User: How can a binder cover a site where exposed hydrophobic groups sit among both positive and negative charges? The target is a DUF952-domain-containing protein from Dacrymycetaceae, and the binder is a helical minibinder of 80 residues.

Target: MAVPDEPLPVYLFKILSPSEFPSGIPSASSLSSIPTVPSTALDKSEGFIHMSRARQLALPLSRFFADVDEIVLVRVVWDKIKDKVRWDRIASGDEYPHLLRELRGEDCDDVKVVRREGKAWPEVIESQKGWVWS

Starting binder: SIYSLPELKKDAEAYFEVVTFYAKKESPELGKEAESVMGSDLPVDEKLEKFVELVKKVPAVEWALEELKNLLEQVKEAKQ

The predicted pose of the binder on its target:
């Protein structure tokens, strides 16, 4: 059980594509004024927001974003959402955080466009570790 | 719900990529071993068996050990 024996995070992350921001990707300074951060098709179909802690980012990127070069990472403040997060076990046995309400801009403190420029996602996320680590 | 073998293989391949990256950071020898297994024609359950042993030697991804074991078990069940 990952959550009971692992320190709780300072941040969680939402992985989005640029296309989910039709009016343009917000700056960090404008992020809090966005009432609702976009949800993915999977979020809508399952009824909750799929997120990742820092160590979990490389796997979903390698699994589901292998054919894209650019993503948007939204950095979410754990303390603001923790009462509505459910940790759900996936096939491998790991537990991923699912937010049981909409994600609001005020829950987030930063946003970053990440381009892999032909590199594998684990390498790209490792290069971001100063920003990703809580 | 029941996980299909194709989906389990895609999950396993994502783990192979992540573990291989950290194995290369741990040592050239472990990275070469990981790359050789990942790129081989071995069945996914045999690749998983080798990656289970490899991850024990790579502290940065030791957290993946039980997850790889669980995937291996599910792959074996799905092949029945």
């Amino acid at each position: 059980m990952a959550v009971p024996d692992e320190p709780l995070p300072v941040y969680l992350f939402k992985i989005l594509s640029p296309s989910e921001f039709p009016s343009g990707i917000p700056s960090a300074s404008s992020l809090s004024s966005i009432p609702t951060v976009p949800s993915t098709a999977l979020d809508k179909s399952e009824g909750f927001i799929h997120m990742s802690r820092a160590r979990q980012l490389a796997l979903p990127l390698s699994r589901f974003f292998a054919d894209v070069d650019e993503i948007v990472l939204v950095r979410v403040v754990w303390d603001k959402i923790k009462d509505k997060v459910r940790w759900d076990r996936i096939a491998s046995g790991d537990e991923y955080p699912h937010l049981l309400r909409e994600l609001r801009g005020e829950d987030c403190d930063d946003v970053k466009v990440v381009r892999r420029e032909g590199k594998a996602w684990p390498e790209v996320i490792e290069s971001q570790k100063g920003w990703v680590w809580s | 719900s029941i996980y299909s073998l194709p989906e389990l293989k895609k999950d396993a391949e994502a783990y192979f990529e992540v573990v291989t990256f950290y194995a290369k950071k741990e040592s050239p020898e472990l990275g070469k071993e990981a790359e050789s297994v990942m790129g081989s024609d071995l069945p996914v359950d045999e690749k998983l068996e080798k990656f289970v042993e490899l991850v024990k030697k790579v502290p940065a991804v030791e957290w993946a050990l039980e997850e790889l074991k669980n995937l291996l078990e599910q792959v074996k069940e799905a092949k029945q």

Expert: It has to match both shape and charge. Binder helix 1 crosses target L59 and P122, between target R63 and E126, while helix 4 meets the target loop at A91 and S92. All structures and binding outcomes here are computed predictions, not measurements. Each round makes substitutions in the best binder so far, called the reference.

User: What comes of E to R at position 67 with N to P at position 70?

Expert: In helix 4, E67 touches target S92 and D94, and N70 hydrogen-bonds to the S92 backbone. The pair is predicted to weaken binding greatly. No reliable pose emerges, possibly because proline disrupts the helix.

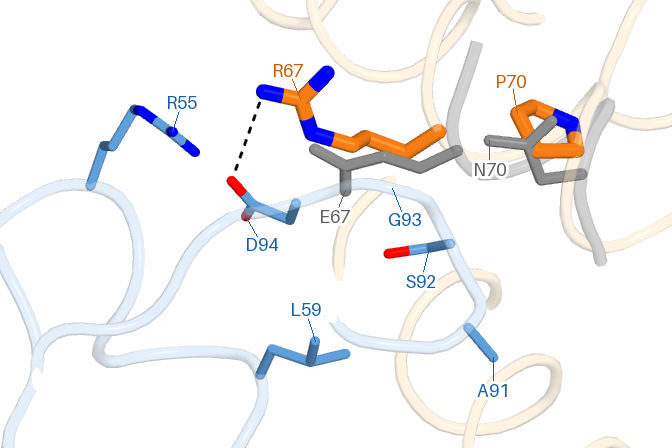
E to R at 67 and N to P at 70, with old side chains gray, new ones orange, and target residues, including S92 and D94, blue. In every panel, a dashed line is a polar contact in that particular model; a bond that most other predictions lack is treated as absent in the text.

User: And A to E at position 14 with E to M at position 67?

Expert: A14, in helix 1, rests against target S62 and R63, and E67 against S92 and D94. The calculation disfavors the pair. E14 forms a salt bridge with target R63 and M67 keeps its neighbors, but binder E7 loses its own bridge, suggesting competition for R63.

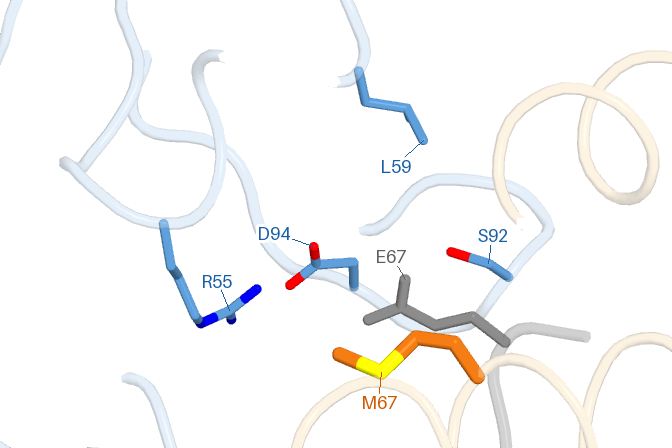
E to M at 67, near target S92 and D94.

User: What about Y to T at position 15 with F to A at position 21?

Expert: In helix 1, Y15 touches target L59 and hydrogen-bonds to S92, while F21 covers target P122, E123 and E126. This is expected to hurt badly. The binder has no dependable placement, plausibly because two large packing surfaces vanish.

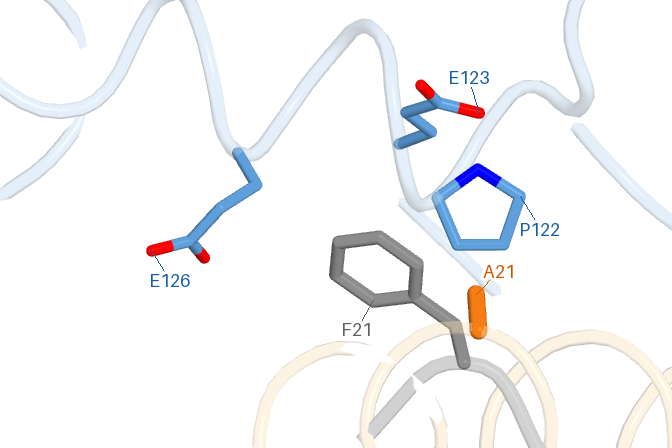
F to A at 21, near target P122, E123 and E126.

User: L to I at position 54?

Expert: L54, in helix 3, has no lasting target contact. Predicted binding is essentially unchanged, probably because I54 also stays off the interface. The reference keeps L.

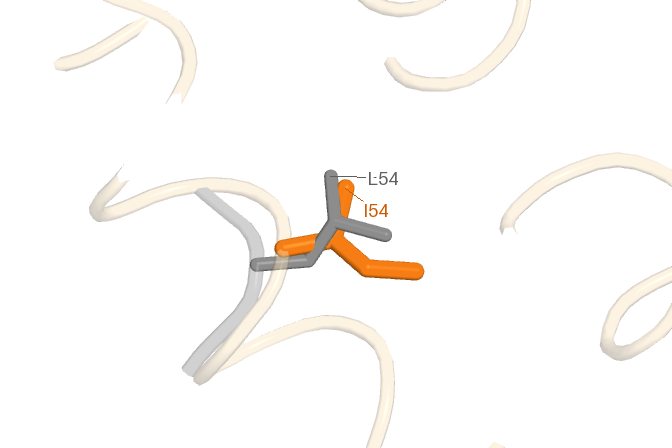
L to I at 54, with no target residue nearby.

User: How does A to E at position 14 fare alone?

Expert: A14 sits against target S62 and R63. The substitution is strongly disfavored by the calculation. No trustworthy pose results, suggesting that glutamate fits poorly here. The earlier M67 may have softened the damage.

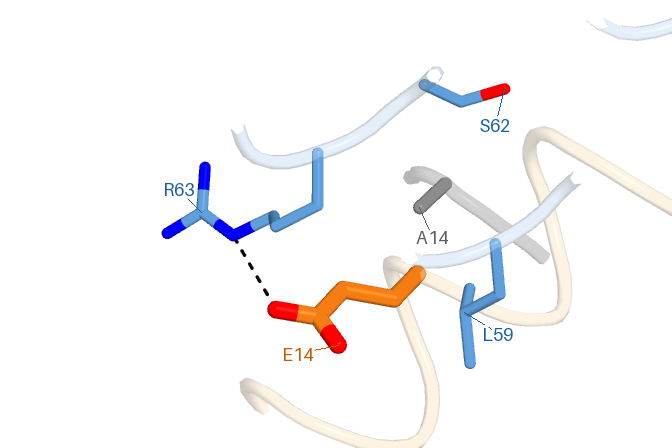
A to E at 14, near target L59, S62 and R63.

User: D to Y at position 11 with Y to N at position 15?

Expert: D11, in helix 1, forms a salt bridge with target R63, and Y15 spans target L59 and S92. Much weaker binding is predicted. The pose becomes uncertain, and either the lost charge or the lost ring at 15 could be responsible.

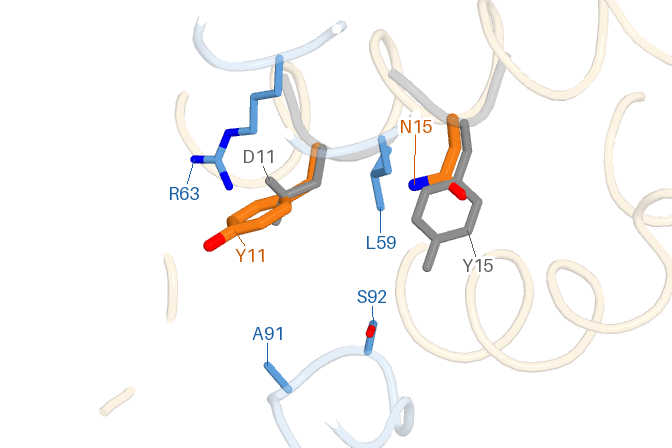
D to Y at 11 and Y to N at 15, near target L59, R63 and S92.

User: And F to A at position 21 by itself?

Expert: F21 lies over target P122, E123 and E126. Trimming it is expected to hurt. A21 reaches only P122, so the ring's breadth probably matters.

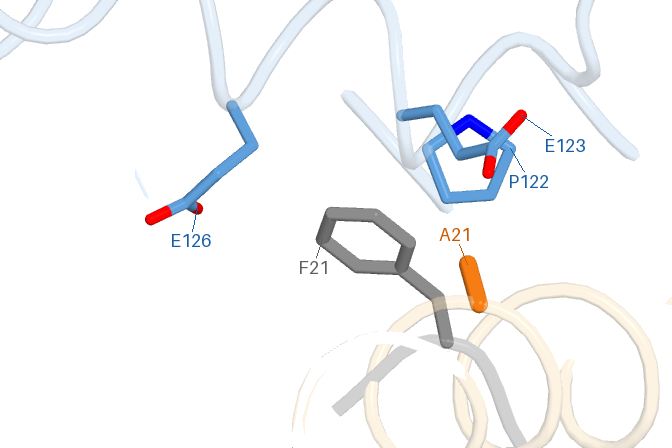
F to A at 21, beside target P122, E123 and E126.

User: What about D to G at position 11 with E to V at position 17?

Expert: D11 pairs with target R63, while E17, also in helix 1, hydrogen-bonds to target S62 and touches A120 and P122. The combination is predicted to weaken binding. V17 meets S62 and P122, but R63 loses its bridges to both binder D11 and E7, a likely cost.

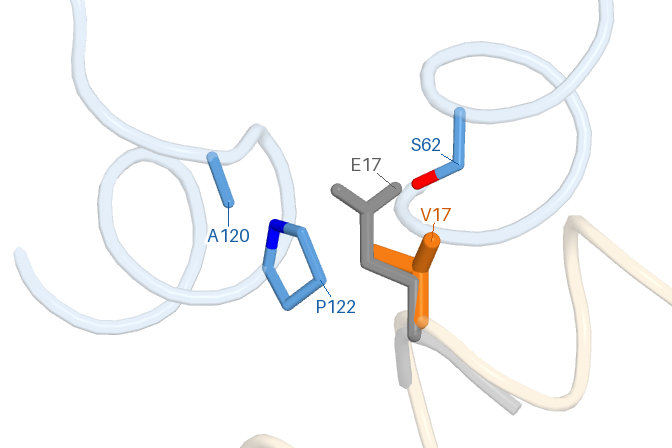
E to V at 17, near target S62, A120 and P122.

User: E to N at position 17?

Expert: E17 reaches target S62, A120 and P122. The calculation disfavors this substitution. N17 holds no stable contact, perhaps being too short for the hydrogen bond and too polar to pack well.

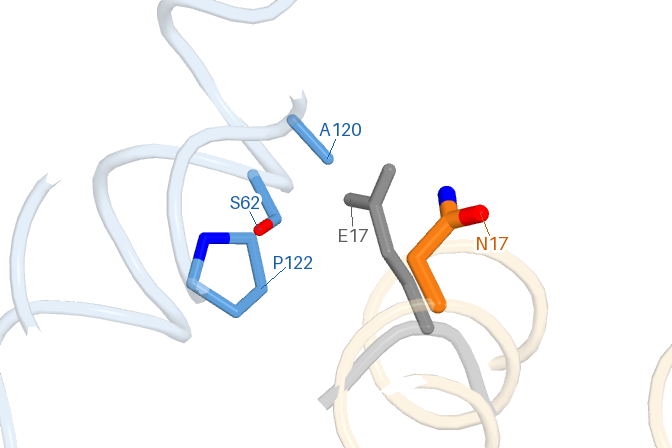
E to N at 17, near target S62, A120 and P122.

User: E to L at position 66?

Expert: E66, in helix 4, only grazes target S92. Leucine is expected to hurt. It settles against target A91 and S92, but binder E7 loses its bridge to target R63, so the added packing may shift the binder unfavorably.

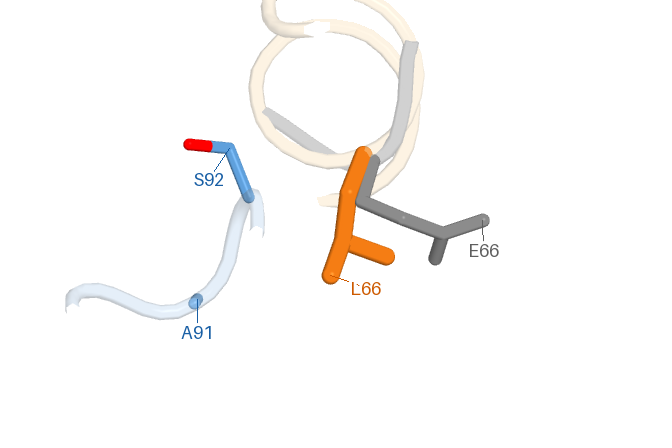
E to L at 66, near target A91 and S92, with the old binder overlaid on the new pose.

User: What about E to V at position 17 with D to E at position 45?

Expert: E17 contacts target S62, A120 and P122, while D45, in helix 3, has no regular target partner. The pair is predicted to strengthen binding greatly and becomes the reference. V17 nestles against S62 and P122, binder L71 gains target A91, and E45 stays off the interface. Nonpolar packing against proline is a plausible reason, though neither substitution is tested alone. The contrast with the earlier V17 round casts suspicion on G11.

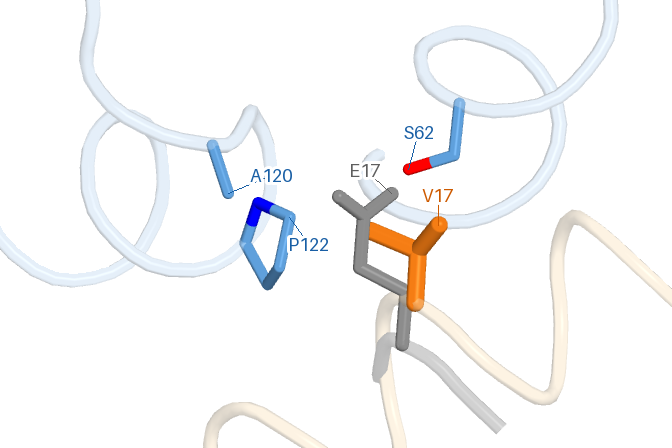
E to V at 17, beside target S62, A120 and P122.

User: E to D at position 67 with L to R at position 71?

Expert: E67 touches target S92 and D94, and L71, a turn along helix 4, covers A91 and S92. The calculation strongly disfavors the pair. D67 remains near the negative D94, while R71 only brushes the loop, so packing seems lost without any relief of repulsion.

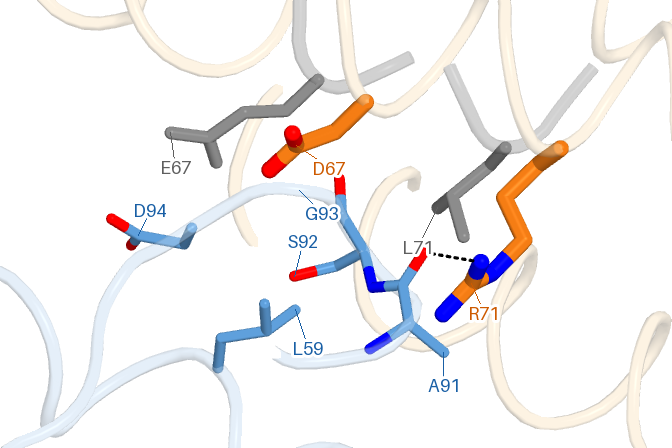
E to D at 67 and L to R at 71, near target A91, S92 and D94.

User: Y to F at position 3 with N to L at position 70?

Expert: Y3, in a binder loop, touches target A91, and N70 bonds to the target S92 backbone. Together these are predicted to weaken binding. F3 has no consistent contact, and L70 touches S92 without the hydrogen bond. Either loss could matter.

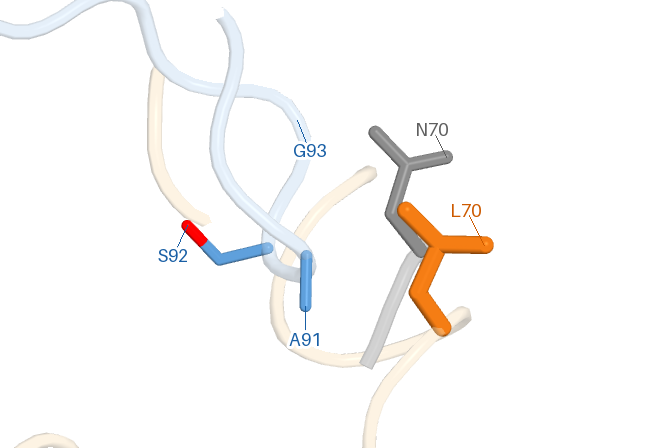
N to L at 70, near target A91, S92 and G93.

User: E to Q at position 67?

Expert: E67 lies against target S92 and the like-charged D94. Glutamine is favored by the calculation and joins the reference. Q67 keeps both contacts, so the gain probably comes from removing repulsion while preserving shape.

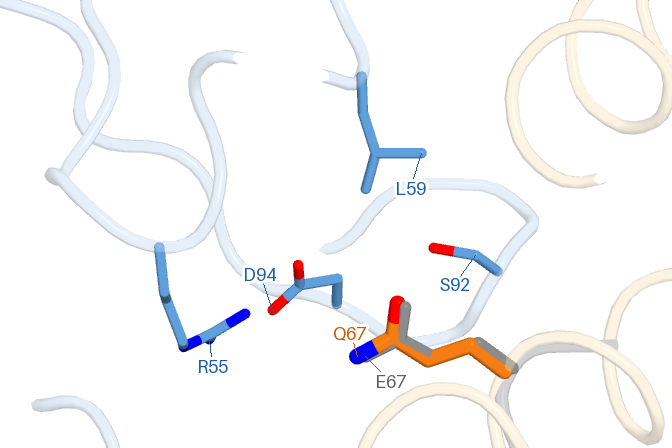
E to Q at 67, near target S92 and D94.

User: Y to F at position 15?

Expert: Y15 rests on target L59 and hydrogen-bonds to S92. Predicted binding stays about level, and the reference keeps Y. F15 still touches both, while binder Q67 picks up a bond to S92, suggesting that the ring matters more than its hydroxyl.

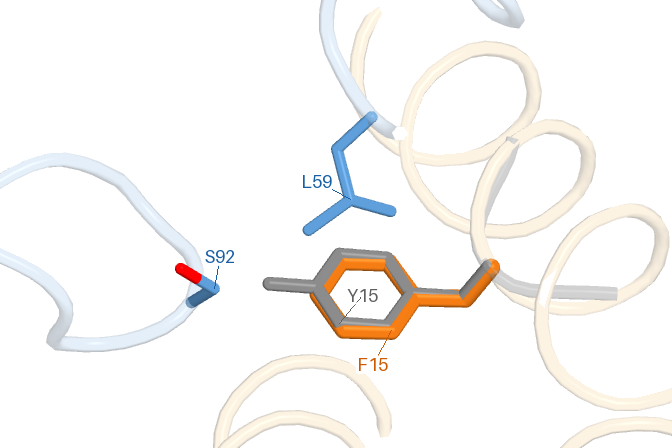
Y to F at 15, near target L59 and S92.

User: E to M at position 66?

Expert: E66 makes only glancing contact with target S92. Methionine is expected to hurt severely. M66 is just as peripheral, so the contacts do not explain this result.

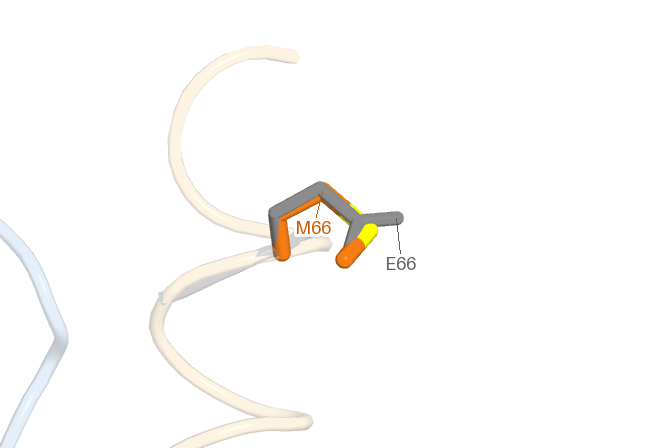
E to M at 66, with no target residue close enough to draw.

User: Q to N at position 67?

Expert: Q67 touches target S92 and D94. The calculation has no clear preference, so Q stays. N67 gives up D94 but hydrogen-bonds to the S92 backbone, perhaps an even trade.

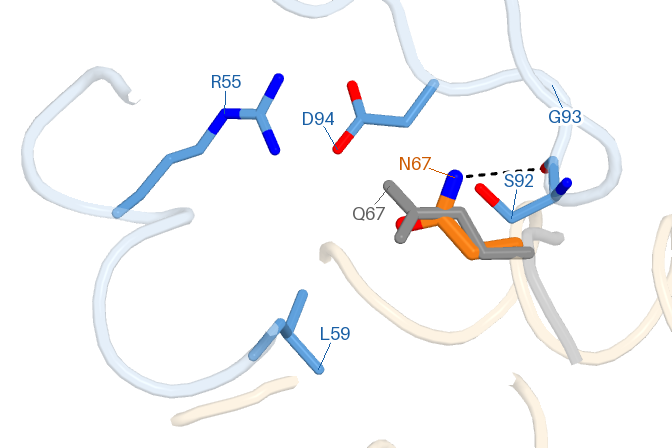
Q to N at 67, near target S92, G93 and D94.

User: Y to F at position 3 with Q to V at position 67?

Expert: Y3 meets target A91, and Q67 meets S92 and D94. The pair is predicted to weaken binding sharply. F3 retains A91 and V67 only S92, while binder W63 and L71 lose target L59 and A91, respectively. Branched valine may suit this helix poorly, but its effect is not isolated.

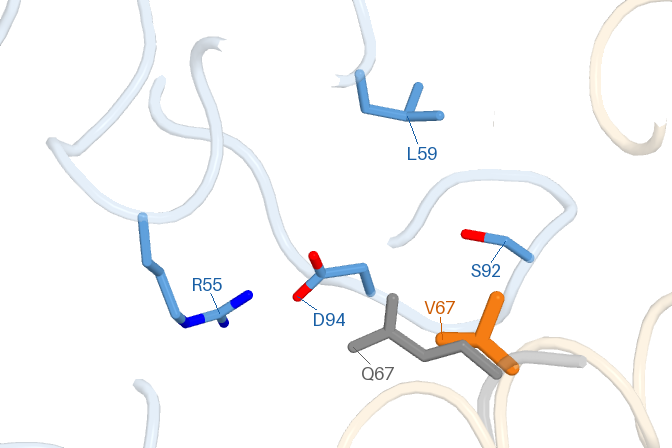
Q to V at 67, near target L59, S92 and D94.

User: Which design is best overall, and what does this target want?

Expert: The best carries E to V at position 17, D to E at position 45 and E to Q at position 67, and is predicted to bind far more strongly than the start.

Final binder: SIYSLPELKKDAEAYFVVVTFYAKKESPELGKEAESVMGSDLPVEEKLEKFVELVKKVPAVEWALEQLKNLLEQVKEAKQ

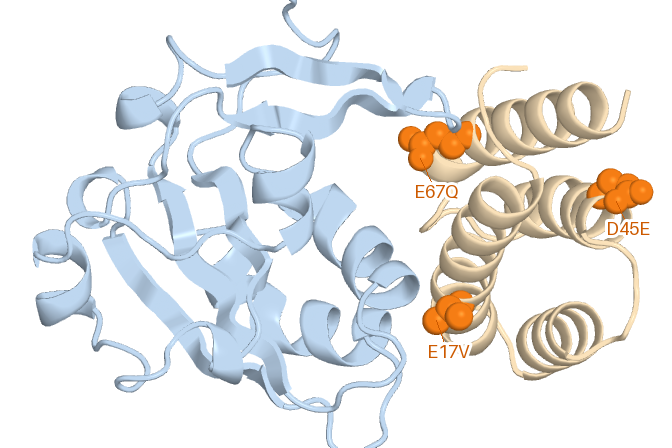
The final complex, with the target pale blue, the binder pale orange and the substituted side chains as orange spheres.

The predictions favor a nonpolar face on binder helix 1: small A14, an aromatic ring at 15 against target L59, and V17, V18 and broad F21 around target P122. Complementary charges flank it, with binder E7 and D11 meeting target R63 and binder K25 meeting target E126, although E7, V18 and K25 are never varied. On helix 4, they favor a neutral amide at 67 near target S92 and D94, with N70 and L71 retained against the target loop.

They disfavor glutamate at binder positions 14 and 67, asparagine at 17, alanine at 21, and leucine or methionine at 66. Paired substitutions also caution, less directly, against giving up binder Y3, D11, N70, L71 or the ring at 15.